# Editing a minibinder against ATP synthase subunit delta

The target is ATP synthase subunit delta from Cytophaga, or possibly one domain of it.

Target sequence: MKETRVAYRYAKSLIDLAAENGVLDRVNADMAGIESVFKQNHQLVAVMKNPIVQGDKKHAILEALFGGKVDNFTMSLLSLLTKKHREAVVFEISSEFQRQYREKMGIKIVEVTTTQPITEDQRANFKAIMASKASKVELIEKIDEKILGGFVLKMDDQQIDESVIAKLNKIKNKFTEQVINY

Starting binder sequence: DARFIRGLRRALGRFPWNPEERREAREILRLAKTGDQEETLMLAFSLIARFYAADDDDDDDDDEEERRRRR

All structures and binding effects described here are computed, and none has been measured.

1. The first variant changes R to H at position 14 and D to P at position 61, and predicted affinity rises. In helix 1 of the binder, R14 lies against target E20 and forms a salt bridge with it. Histidine keeps the packing but gives up the salt bridge. Position 61, in a loop, has no lasting contact with the target as either residue. The contacts do not explain the gain, and neither edit can be credited alone. Both enter the working design.

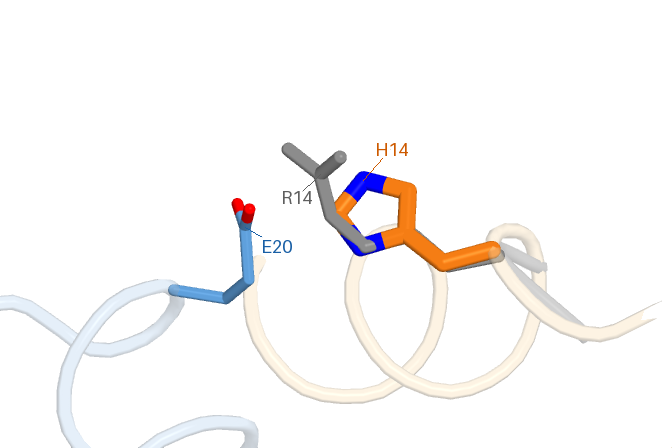
R to H at binder position 14 beside target E20, with the old side chain gray, the new one orange and the target residue blue. Only one of the repeated predictions is pictured each time, with dashes for its possible hydrogen bonds; the text counts only contacts that most of the models share.

2. With Y to F at position 52, predicted affinity falls sharply. Y52, in helix 3, rests against target R9 and K12 and hydrogen bonds to target D16. Phenylalanine keeps the ring but lacks the hydroxyl, and the variant cannot be placed reliably on the target. Since that group is the only difference, its bond to the carboxylate of D16 probably helps anchor this end of the helix. Y52 stays.

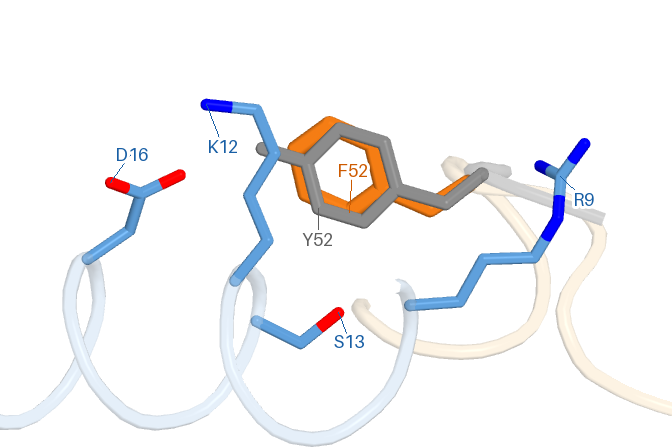
Y to F at binder position 52, with target R9, K12, S13 and D16.

3. Changing E to D at position 20 of the binder leaves predicted affinity about the same. This helix 2 residue makes no steady contact with the target in either form, so a shorter side chain of the same charge has little to disturb. The edit is not carried forward.

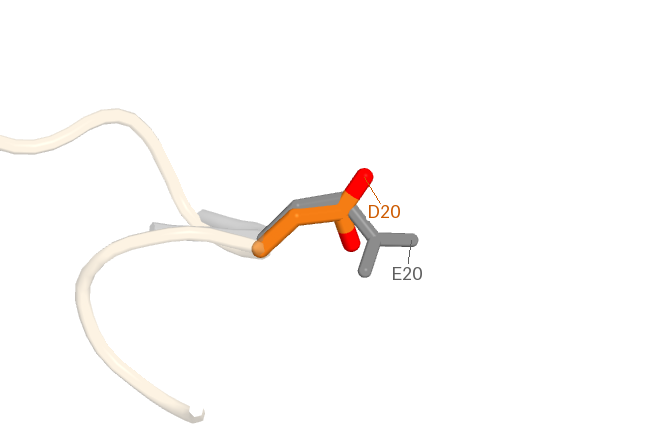
E to D at binder position 20, with no target residue near enough to show.

4. Pairing R to Y at position 10 with D to Y at position 60 brings a large fall in predicted affinity. R10, in helix 1, packs against target E20, forms a salt bridge with it and hydrogen bonds to its backbone. The binder's loop residue D60 forms a salt bridge with target R86. Uncharged tyrosine can replace neither charge pair, which may be why no dependable binding arrangement emerges. The share of each edit is unknown, and both are dropped.

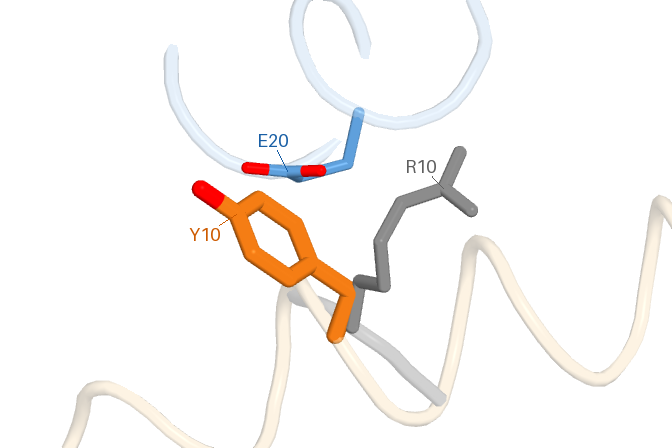
R to Y at binder position 10 beside target E20, with the variant overlaid on the working design's pose.

5. The next edit is M to I at position 42, and predicted affinity rises. From helix 3, methionine reaches target S76, S79 and L80, whereas isoleucine reaches only the serines. The surrounding fit also shifts. Binder F15 now meets target D16, binder L41 trades target S76 for N72, and binder F45 picks up target Y10, while binder E38 loses its packing on target S76 and its hydrogen bond to S79. The shorter, less flexible side chain may let the helix settle more favorably. I42 joins the working design.

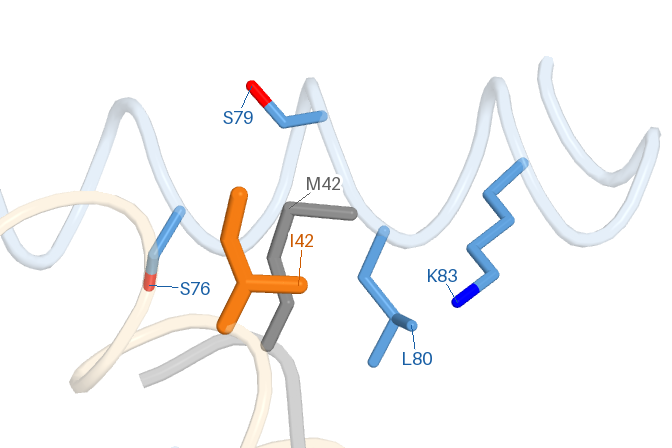
M to I at binder position 42, with target S76, S79, L80 and K83.

6. One residue earlier, L to M at position 41 makes predicted affinity fall steeply. Both side chains lie against target N72 and F73, and the only contact lost is in another helix, where binder R10 no longer hydrogen bonds to the backbone of target E20. That hardly accounts for so large an effect, although branched leucine may hold the binder in place better than flexible methionine does. The working design keeps L41.

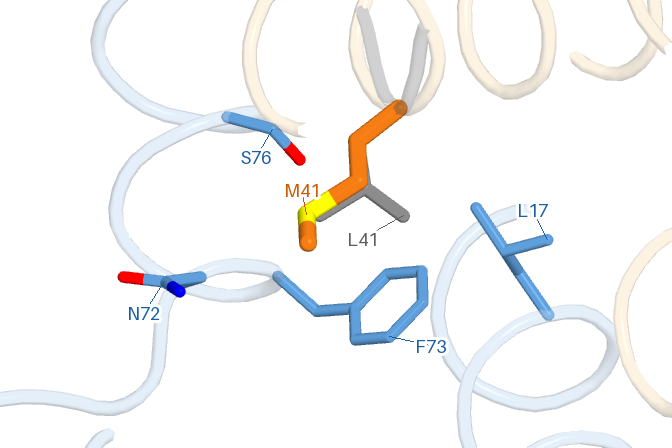
L to M at binder position 41, with target L17, N72, F73 and S76.

7. This variant combines L to M at position 8, R to Y at position 10, A to M at position 44 and I to V at position 48. Predicted affinity falls far below that of the working design. In helix 1, the backbone of L8 hydrogen bonds to target N21, and R10 pairs with target E20. In helix 3, A44 grazes target L17, and I48 covers target S13 and L17. After the edits, the binder's position is too uncertain to assign contacts. Lost charge, crowding at position 44 or looser packing at position 48 could each contribute. Tyrosine at position 10 also appears in variant 4, but neither variant isolates it. None of these edits is kept.

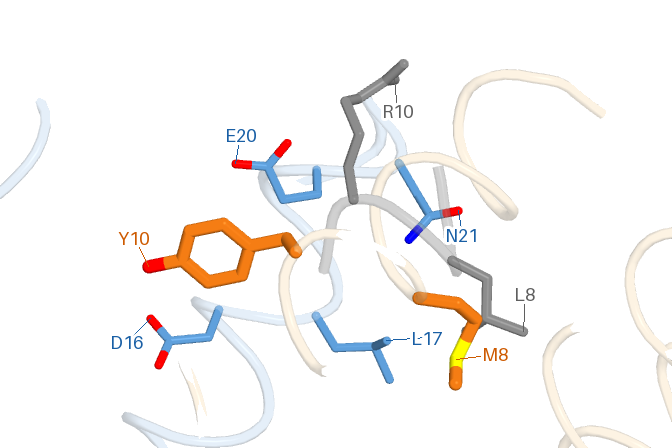
R to Y at binder position 10 and L to M at position 8, overlaid on the working design's pose near target D16, L17, E20 and N21.

8. After A to Y at position 11, predicted affinity falls greatly. The alanine's methyl group, on helix 1, fits against target L17 and E20, while the tyrosine variant yields no trustworthy complex. The helix probably approaches the target too closely here to admit an aromatic ring. A11 is retained.

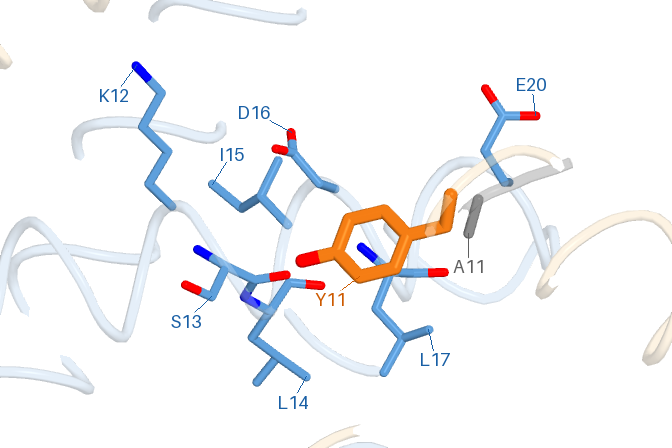
A to Y at binder position 11, overlaid on the working design's pose among target residues including S13, D16, L17 and E20.

9. Editing I to A at position 48 produces a steep fall in predicted affinity. Isoleucine spans target S13 and L17 from helix 3, but alanine reaches only S13. Binder F45 shifts from target Y10 and L80 toward F73, and binder F15 leaves target D16. New packing of binder L41 on target S76 and a backbone hydrogen bond from binder A49 to target S13 do not compensate. Hydrophobic bulk here seems necessary to cover L17 and keep neighboring side chains seated, so I48 remains.

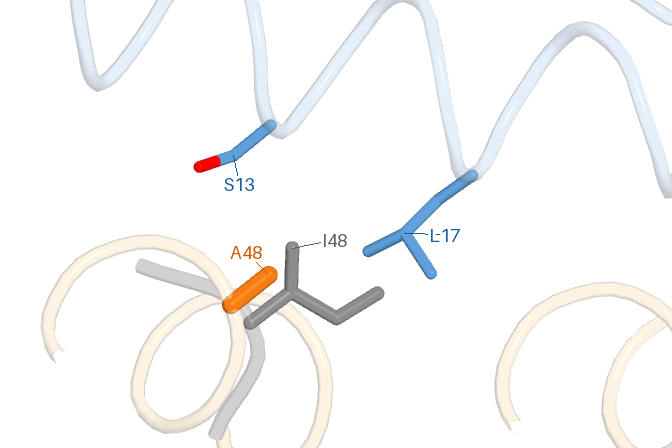
I to A at binder position 48, with target S13 and L17.

10. When Y to D at position 52 accompanies D to I at position 58, predicted affinity falls heavily. In the working design, Y52 lies against target K12, S13 and D16 and hydrogen bonds to D16, while D58, in helix 4, has no stable partner on the target. The variant has no convincing placement. Aspartate at position 52 removes the ring and would put a negative charge near target D16. Given variant 2, this is the likelier cause, though an effect from position 58 cannot be excluded. Both edits are set aside.

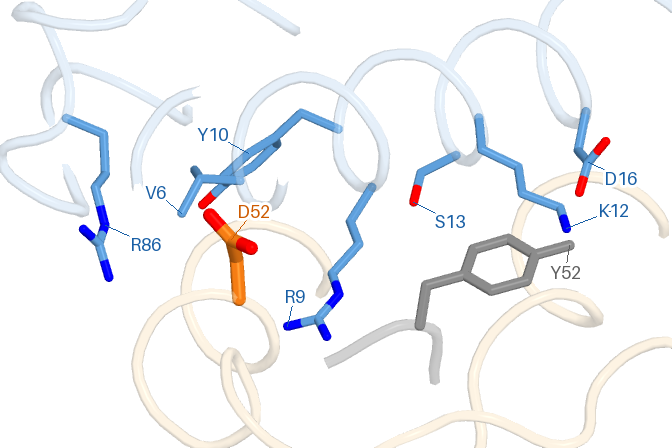
Y to D at binder position 52, overlaid on the working design's pose among target residues including R9, K12, S13 and D16.

11. Four edits come together: E to S at position 38, F to I at position 45, D to E at position 60 and D to T at position 63. Predicted affinity rises. In helix 3, E38 only brushes target S79, whereas serine hydrogen bonds to target N72. I45 keeps the phenylalanine's contacts with target L14, L17, S76, L77 and L80 but gives up Y10 and S13, so an aliphatic side chain can also fill this leucine-rich patch. In the loop, D60 has no steady contact by this stage, and the longer E60 forms a salt bridge with target R86. Position 63 stays free of the target. Elsewhere, binder Q37 gains a hydrogen bond to target N72, and binder L41 and I42 regain target S76 and L80, respectively. Binder Y52 loses its packing on target S13 and D16, and binder A53 loses a backbone hydrogen bond to target R9. The gain cannot be assigned to any one edit, and all four pass into the working design.

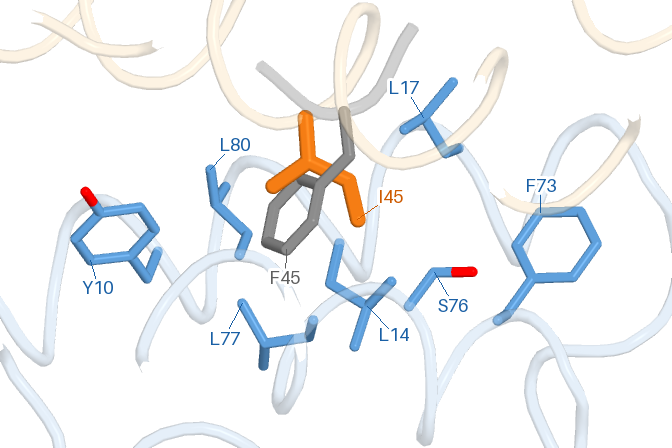
F to I at binder position 45, with target Y10, L14, L17, F73, S76, L77 and L80.

12. With D to E at position 58, predicted affinity is essentially unchanged. Neither acidic side chain holds a contact with the target from this site in helix 4, so the extra length appears to add nothing. The working design keeps D58.

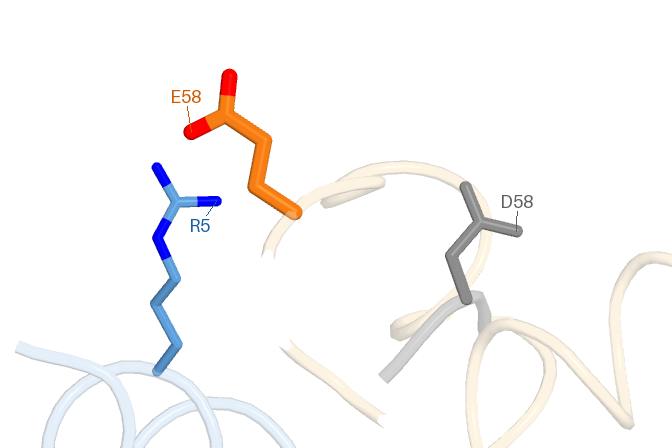
D to E at binder position 58 near target R5, with the earlier binder overlaid on the new pose.

13. The edit E to D at position 66 leaves predicted affinity roughly level. This helix 5 position engages no target residue consistently before or after, and its charge is preserved. The edit is not adopted.

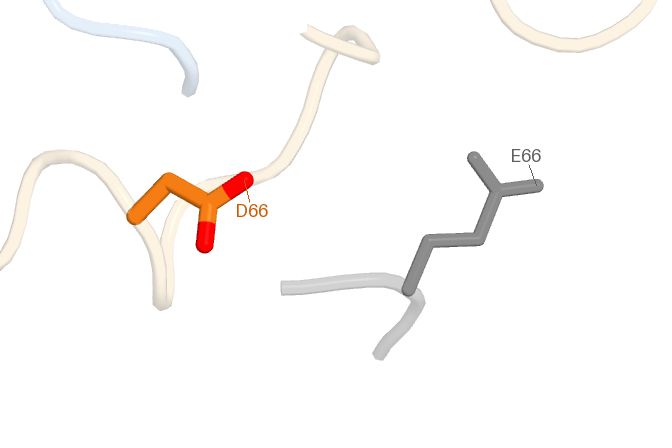
E to D at binder position 66, with the earlier binder overlaid on the new pose and no target residue near enough to show.

14. Combining F to L at position 15 with D to E at position 58 makes predicted affinity fall. The binder's loop residue F15 lightly touches target D16, and leucine loses that contact. Binder E58 just reaches target R86, and binder D56 gains a salt bridge with target R5. Because the edit at position 58 is neutral alone in variant 12, the loss probably comes from position 15, where the ring may support the loop or the edge of the interface. Neither edit is retained.

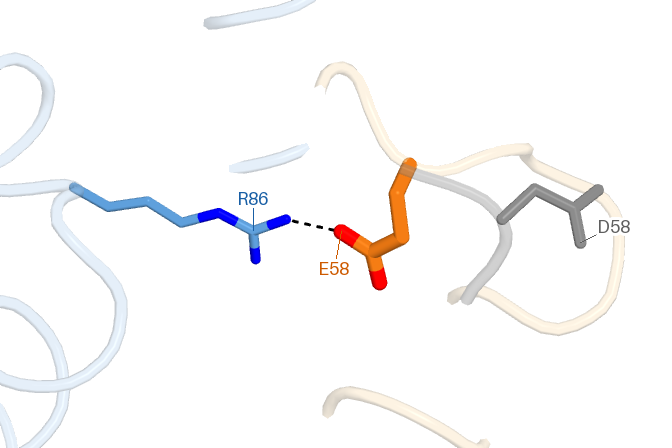
D to E at binder position 58 near target R86, with the earlier binder overlaid on the new pose.

15. On changing A to P at position 11, predicted affinity falls sharply. Alanine sits against target L17 and E20, but with proline no reliable bound arrangement is found. Proline lacks the backbone NH used in helical hydrogen bonding and probably distorts helix 1. Together with variant 8, this suggests that the site needs a residue both small and suited to a helix. A11 stays.

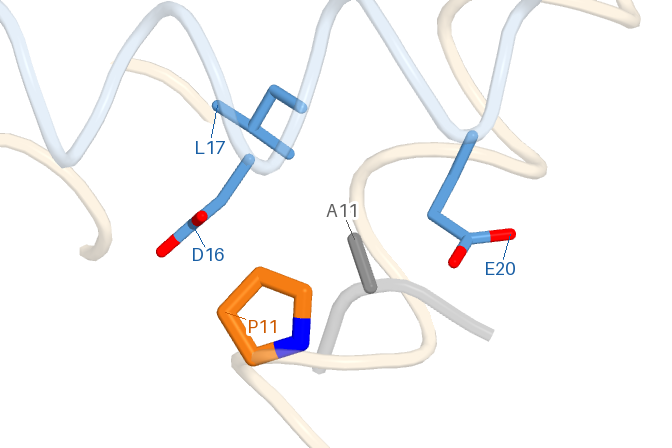
A to P at binder position 11, overlaid on the working design's pose near target D16, L17 and E20.

The best design is variant 11, which also carries the edits of variants 1 and 5. Its predicted affinity is far above that of the starting binder, and its interface is modelled with confidence.

Final binder sequence: DARFIRGLRRALGHFPWNPEERREAREILRLAKTGDQSETLILAISLIARFYAADDDDDEPDTEEERRRRR

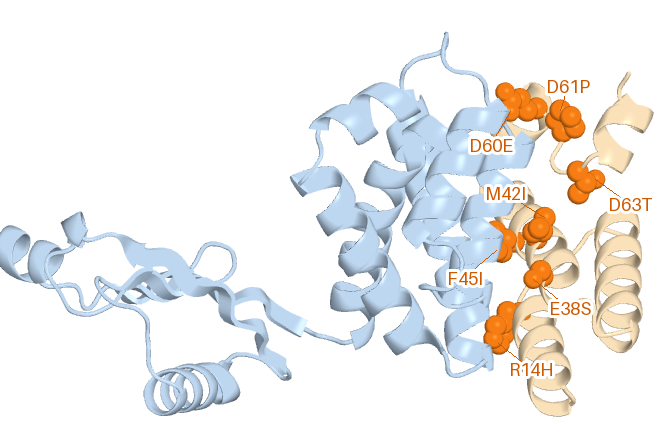
The final complex, with the target pale blue, the binder pale orange and side chains that differ from the start as orange spheres.

Against this target, the predictions favor a helix that lays hydrophobic side chains across target L14, L17, F73, L77 and L80 and the neighboring serines. Binder L41, I42, I45 and I48 form that core, and all are branched and aliphatic. Single edits support leucine over methionine at position 41, isoleucine over methionine at position 42 and isoleucine over alanine at position 48. I45 is supported only as part of a combination.

Around the core, the predictions favor tyrosine at position 52, whose hydroxyl can reach target D16, alanine at position 11 against target L17 and E20, and probably phenylalanine at position 15. The best design also has a polar rim, although its members are not tested singly. Binder R10 and H14 meet target E20, and binder Q37 and S38 hydrogen bond to target N72. The binder's acidic E39, D56, D59 and E60 pair with target K83, R9, K2 and R86, respectively.

The changes to avoid, on these predictions, are a bulky ring or proline at position 11, methionine at position 41, a small side chain at position 48 and loss of the hydroxyl at position 52. Tyrosine at position 10 is also suspect. Exchanging one acidic residue for another where neither touches the target is expected to make little difference.